Tuning a minibinder against a PepSY domain

The binder covered a strand surface on a PepSY domain-containing protein from Thermocrinis, where arginines and lysines lay among two tyrosines, two serines and a valine. All structures and binding outcomes described here were computed, and none came from an assay.

Target sequence: MMSWMLGMLIVGYALASDTCTGVISAEDAIRYARQYVGEVKSVHLSKNRHGECYYRVRGTEGSAVVDARDGKLLRFYRKR

Starting binder, 79 residues: QDYYLYYRVRDPENSRYYIFAIDDDGDAFLEIYEEGEDVEKSDGYEISPEEAKEIRKLIKNPKDDALLELAKELLKELQ

Backbone model:
Amino acid sequence: MMSWMLGMLIVGYALASDTCTGVISAEDAIRYARQYVGEVKSVHLSKNRHGECYYRVRGTEGSAVVDARDGKLLRFYRKR
Amino acid sequence: QDYYLYYRVRDPENSRYYIFAIDDDGDAFLEIYEEGEDVEKSDGYEISPEEAKEIRKLIKNPKDDALLELAKELLKELQ
């Protein structure tokens, strides 16, 4: 009895702290970033120390950091 | 975005400052800022993994003159 209730609370807490919610798809992040990075090589969904989620999209012309919730370009790094 | 390590070095001769940054994934970047300009106008460049090894050493025991010279060398490679 007690273990079931505790387990449900732990699952709820873990989902809130360990996953990104309300994020755009990786396909959307790639589409948004393509005009900057060129031909896409990789995309990764990451979370910073403050729990904020972002996509890192790497391509032939550089890499972009895209806000995972609204797709805003946060930063672009050109390849040298 | 949070950086795991970063270091700012000033270049008063050119009215700039540079930030060498390493992110949570271990990738390194060079950011270029004009003094007195909006920080949203900065340029940014990827740094190779090999260059990142040297940058990590310099950030942990910083010498501003070495980092300034490195930033200028990296910029000269941009035509």
């Amino acid at each position: 009895m007690m273990s079931w209730m505790l387990g449900m609370l732990i699952v709820g807490y873990a989902l809130a702290s360990d996953t990104c919610t309300g994020v755009i798809s990786a396909e959307d992040a790639i589409r948004y970033a393509r005009q900057y990075v060129g031909e896409v090589k990789s995309v990764h969904l990451s979370k910073n120390r403050h729990g904020e989620c972002y996509y890192r999209v790497r391509g032939t012309e550089g890499s972009a950091v895209v806000d995972a919730r609204d797709g805003k370009l946060l930063r672009f790094y050109r390849k040298r | 975005q949070d950086y795991y390590l970063y270091y700012r070095v000033r270049d008063p001769e050119n009215s700039r400052y540079y930030i060498f940054a390493i992110d949570d994934d271990g990738d390194a970047f060079l950011e270029i800022y004009e003094e007195g300009e909006d920080v949203e106008k900065s340029d940014g460049y990827e740094i190779s993994p090999e260059e990142a090894k040297e940058i990590r050493k310099l950030i942990k025991n910083p010498k501003d003159d070495a980092l300034l010279e490195l930033a200028k060398e990296l910029l000269k490679e941009l035509q």

Each variant carried mutations in the binder and was compared with the incumbent, the best design up to that point.

D23E/E46P altered an aspartate salt-bridged to target R56 and a strand 4 glutamate that contacted target G62, S63 and Y77 through R80. The pair amounted to a large downgrade in predicted binding. No reliable complex emerged, perhaps because proline lacks the amide hydrogen for backbone pairing with target R78, although D23E may have contributed.

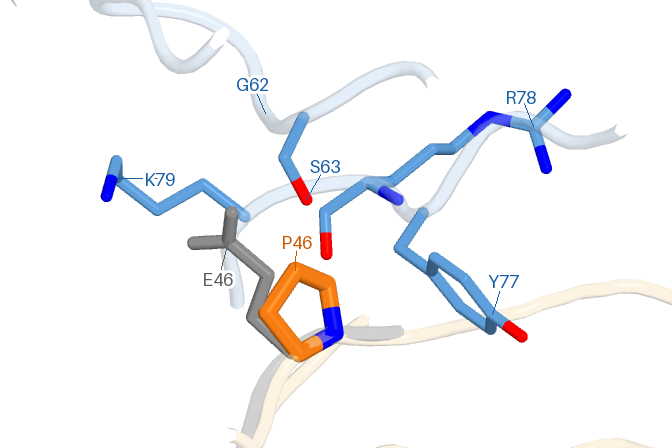
E46P overlaid on the earlier pose near target S63, Y77 and R78, with the old side chain gray, the new one orange and target residues blue. The close-ups each come from a single predicted structure, whose polar contacts are dashed; the text goes by what most predictions agree on, which may be fewer bonds.

F20Y/F29Y/Y45F exchanged three aromatics: the first had no steady contact, the second lay against target Y77, and the third against target R78 and R80. These mutations yielded a tighter predicted binder, which became the incumbent. The rings kept the same partners, so the contacts did not explain the gain.

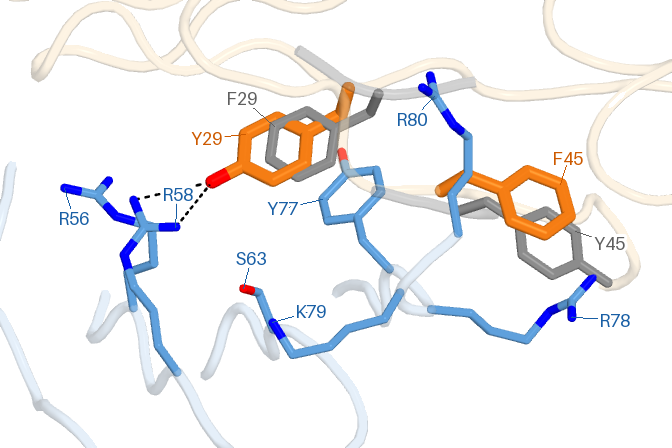
F29Y and Y45F near target Y77, R78 and R80.

Y4W/D24W replaced a loop tyrosine that grazed the target and a loop aspartate bonded to target S46 and R56. Predicted binding went up, and both mutations were kept. Binder W4 rested on target V65 and Y77, while binder W24 covered target S46, Y54 and R56. Added burial probably helped, though neither mutation could be credited alone.

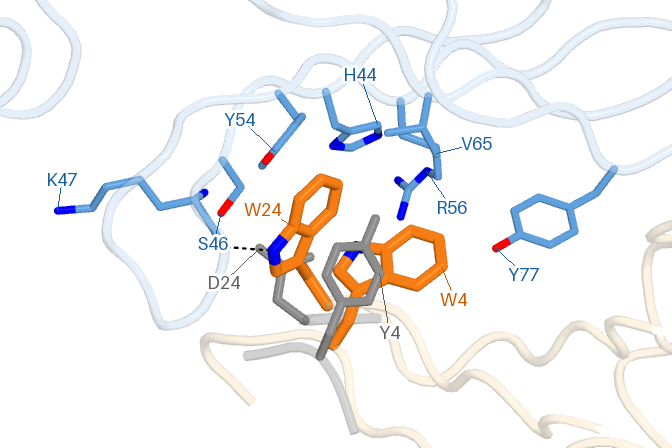
Y4W and D24W near target S46, Y54, R56, V65 and Y77.

Y3E/A21L/D27E changed a loop tyrosine lying on target N48 and R49, a strand 2 alanine grazing target Y77, and a strand 3 aspartate paired with target R58. The variant was predicted to bind far less strongly than the incumbent. The salt bridge survived, but binder E3 and L21 made no steady contact and the pose shifted, suggesting that the fit was disturbed more widely.

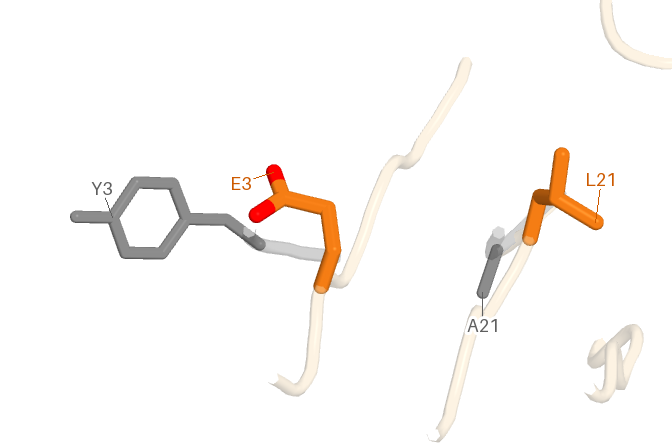
Y3E and A21L, with the old binder overlaid on the new pose.

F45L/L74E replaced the strand 4 ring against target R78 and R80 and a helix 2 leucine that brushed the latter. The predicted effect was strongly unfavorable. Binder E74 gained a salt bridge to target R80, but binder L45 reached only target R78, and binder D43 lost its bridge to that arginine. The new charge pair apparently could not offset the losses.

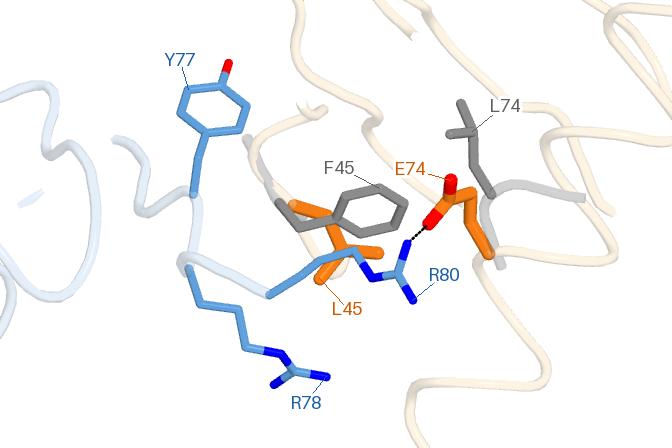
F45L and L74E near target Y77, R78 and R80.

Next evaluated was D27N/L78E, at the aspartate paired with target R58 and a helix 2 leucine touching target R78. The result was a looser predicted binder. The new glutamate bridged to target R78, but binder positions 23, 25 and 27 all lost bridges to target R58, which probably cost more.

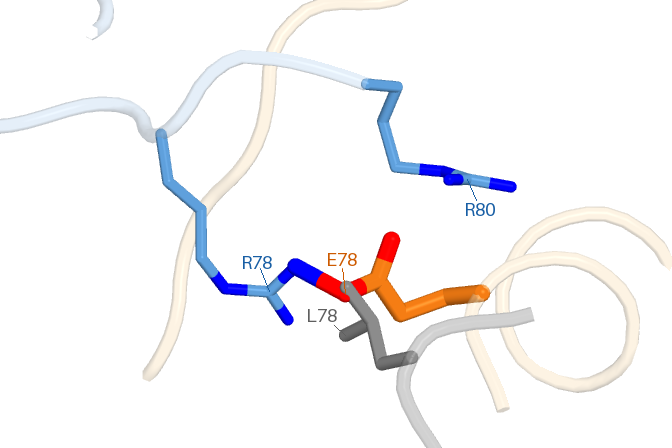
L78E near target R78 and R80.

E77I removed a helix 2 carboxylate paired with target R80. It was a large downgrade in computed binding. Isoleucine scarcely reached the arginine, and the distant binder Y3 and W4 lost contacts too, suggesting that this salt bridge helped seat the whole binder.

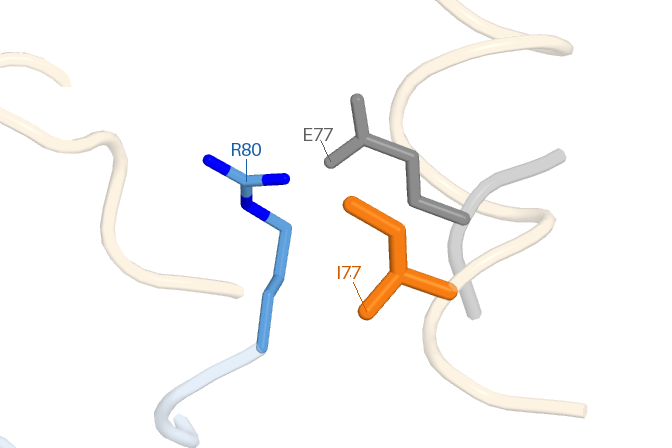
E77I near target R80.

Y29F/E46A removed the hydroxyl from the ring on target Y77 and shortened the glutamate bonded to target S63 and K79. Applied to the incumbent, it yielded a far looser predicted binder. The binder could not be placed with confidence. Since the starting design had docked with F29, loss of the glutamate's polar contacts was the likelier cause.

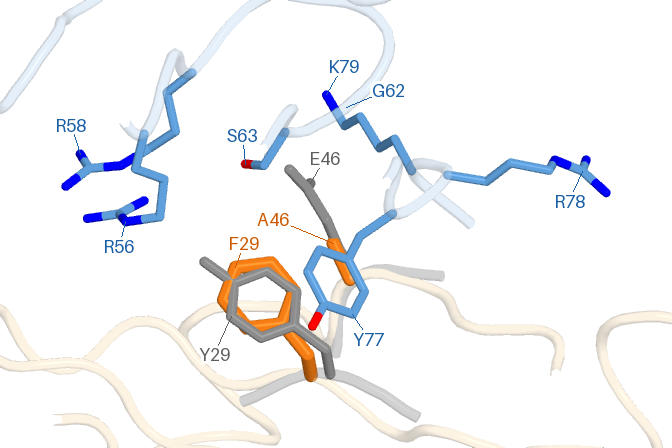
Y29F and E46A near target S63, Y77 and K79.

W24E replaced the loop indole covering target S46, Y54 and R56. The computed call was that binding rose, and this variant became the incumbent. Glutamate hydrogen-bonded to target S46 and Y54 and formed a salt bridge with target R56. This polar site seemed to prefer a carboxylate to bulk, which hinted that Y4W had driven the earlier gain.

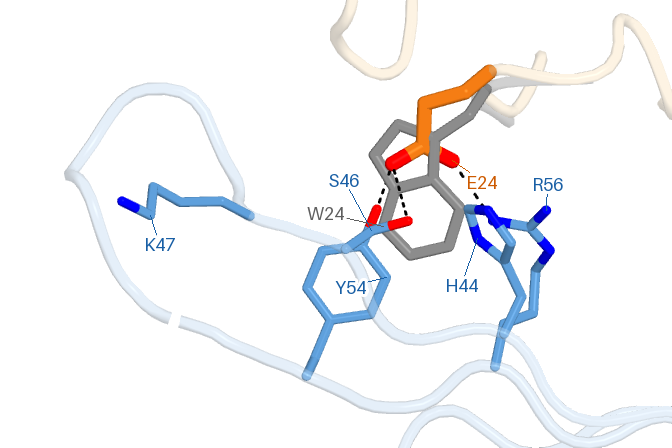
W24E near target S46, Y54 and R56.

E24Y/I47Q changed that glutamate, with its three polar partners, and a loop isoleucine grazing target R80. In the prediction, the variant bound far less strongly than the incumbent. No dependable pose was found. Losing the carboxylate was a plausible cause, but it was not separated from I47Q.

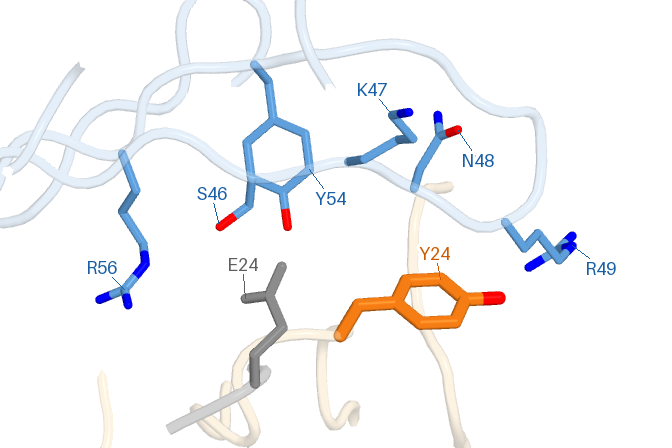
E24Y near target S46, Y54 and R56.

D23S/Y29Q/E77Y removed an aspartate bridging target R56 and R58, the ring on target Y77, and the glutamate paired with target R80. The modelled effect was highly unfavorable. The binder found no convincing placement, perhaps because three separate anchors were weakened together.

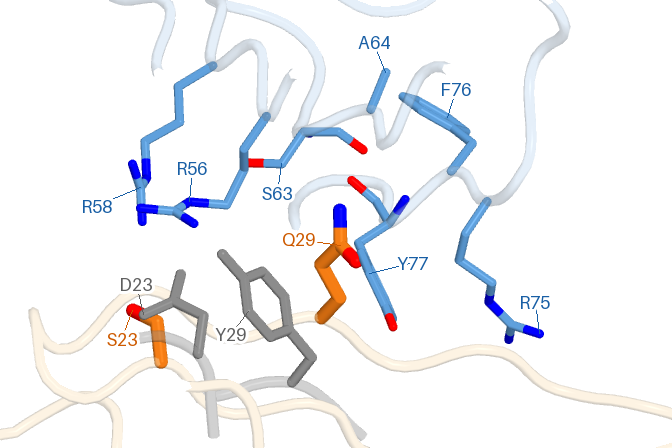
D23S and Y29Q overlaid on the earlier pose near target R56, R58 and Y77.

Evaluation turned to E24I/Y29F, at the glutamate bonded to target S46, Y54 and R56 and the tyrosine on target Y77. The resulting binder was predicted to be much looser. Binder F29 still lay on target Y77 and also met target S63, whereas binder I24 only brushed target S46. The lost polar network was the more likely explanation.

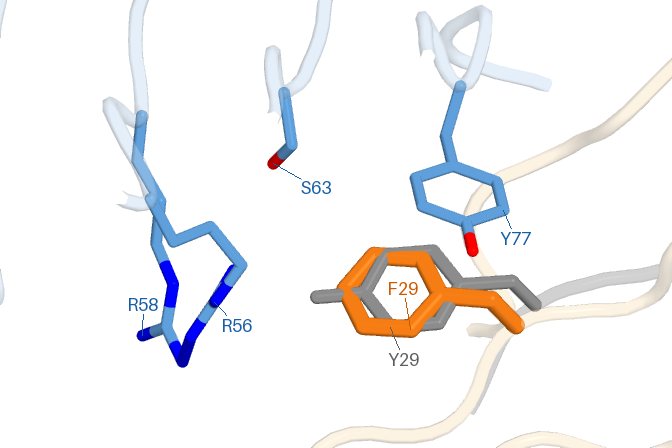
Y29F near target S63 and Y77.

S42R replaced a loop serine hydrogen-bonded to target R75. It counted as a downgrade in predicted binding. The new arginine lay against target R75, bringing like charges together, and binder D43 lost its backbone hydrogen bond to that residue. Repulsion probably outweighed the added packing.

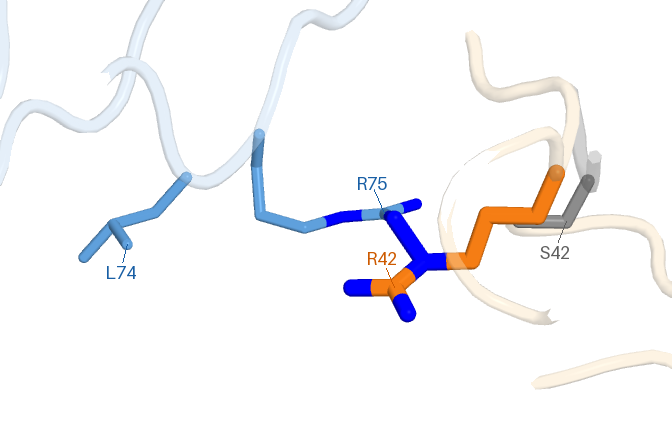
S42R near target L74 and R75.

F45R/E51K/L74V changed the ring on target R78 and R80, a helix 1 glutamate paired with target R80, and the leucine grazing that same arginine. Together they yielded a much looser modelled binder. Binder R45 placed a positive charge beside target R78, while the other two new residues made no steady contact. Charge mismatch was the likely common problem for the arginine and lysine.

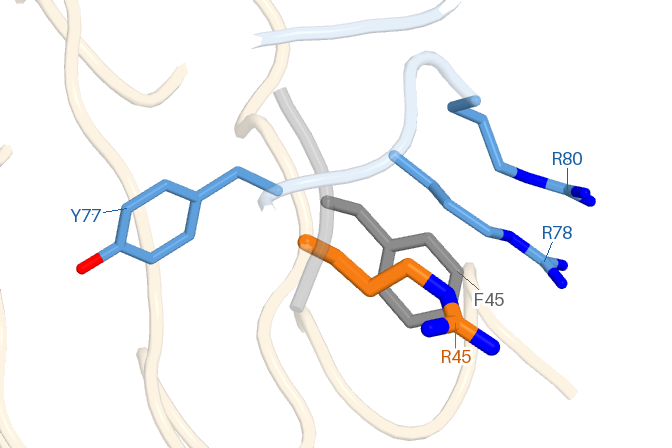
F45R near target Y77, R78 and R80.

D23Q put a longer, neutral amide in place of the strand 2 aspartate bridging target R56 and R58. Predicted binding fell sharply. Glutamine still touched target R56, but both bridges vanished, and the neighboring binder E24 lost its three polar contacts. The aspartate therefore appeared both to supply charge and to position the adjoining loop.

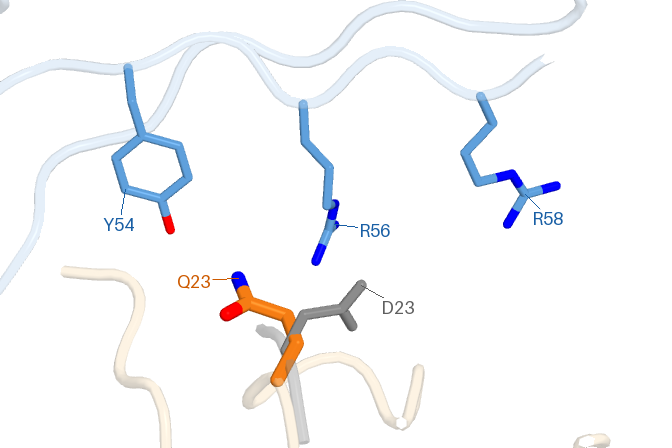
D23Q near target Y54, R56 and R58.

Y3V/A21L/F45A replaced the tyrosine along target K47, N48 and R49, the alanine near target Y77, and the phenylalanine on target R78 and R80. The variant seemed, by computation, to bind far less strongly. Binder L21 now reached target Y77, but binder V3 lost contact and binder A45 retained only target R80. The leucine apparently could not make up for two missing rings.

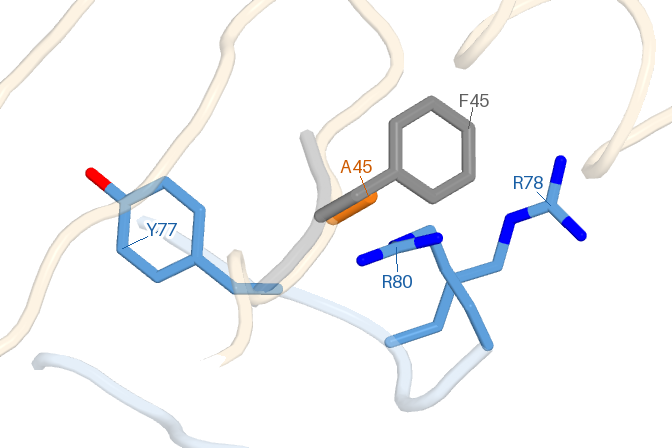
F45A near target Y77, R78 and R80.

W4F/D23W/S42Y altered the indole spanning target Y54, R56, V65 and Y77, the aspartate bridging target R56 and R58, and the serine bonded to target R75. The predicted effect was very unfavorable. Binder W23 settled on target Y54, V65, R75 and Y77, and binder Y42 on target R75, but binder F4 merely grazed target R49. Binder Y3 and E24 also lost contacts, suggesting that the new packing displaced a better arrangement.

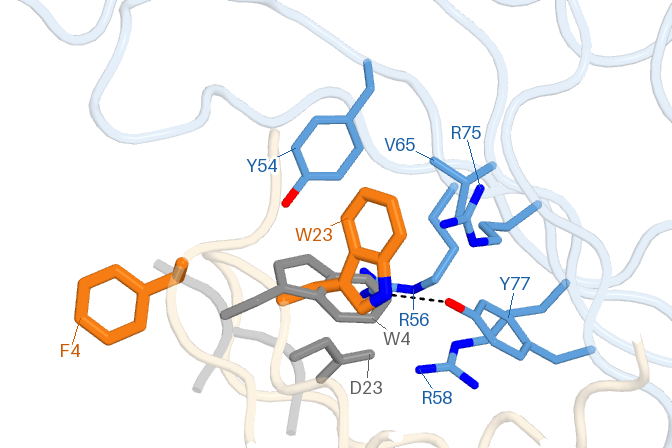
W4F and D23W near target Y54, R56, V65 and Y77.

The best design overall was Y4W/F20Y/D24E/F29Y/Y45F, with position 24 having passed through tryptophan. It was predicted to bind far better than the start, and its interface was modelled with confidence.

Final sequence: QDYWLYYRVRDPENSRYYIYAIDEDGDAYLEIYEEGEDVEKSDGFEISPEEAKEIRKLIKNPKDDALLELAKELLKELQ

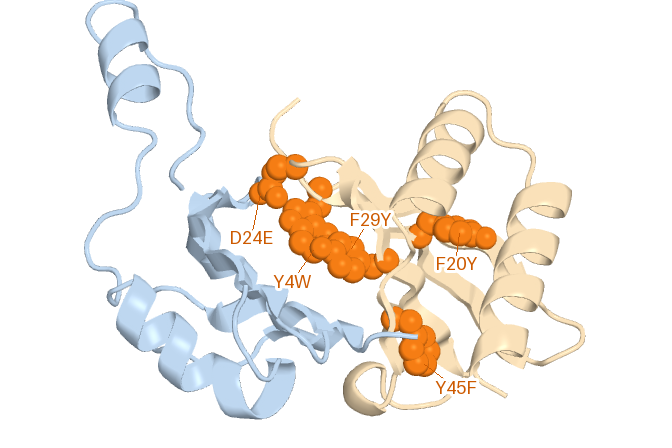
The final complex, with the target pale blue, the binder pale orange and side chains that differ from the start as orange spheres.

The predictions favored a binder that met this basic surface with well-placed acids. Binder D23, E24, D25 and D27 gathered around target R56 and R58, while binder E51 and E77 held target R80. Single mutations gave the clearest support for carboxylates at binder positions 23, 24 and 77. In strand 4, binder G44 and E46 paired with the backbone of target R78, and the glutamate also engaged target S63 and K79.

They also favored aromatic rings at binder positions 3, 4, 29 and 45, including tryptophan at 4 over target V65 and Y77, although this evidence came from combined mutations. The changes to avoid were neutralizing the anchoring acids, shrinking those rings, putting proline in the pairing strand, and placing positive charge beside target R75, R78 or R80.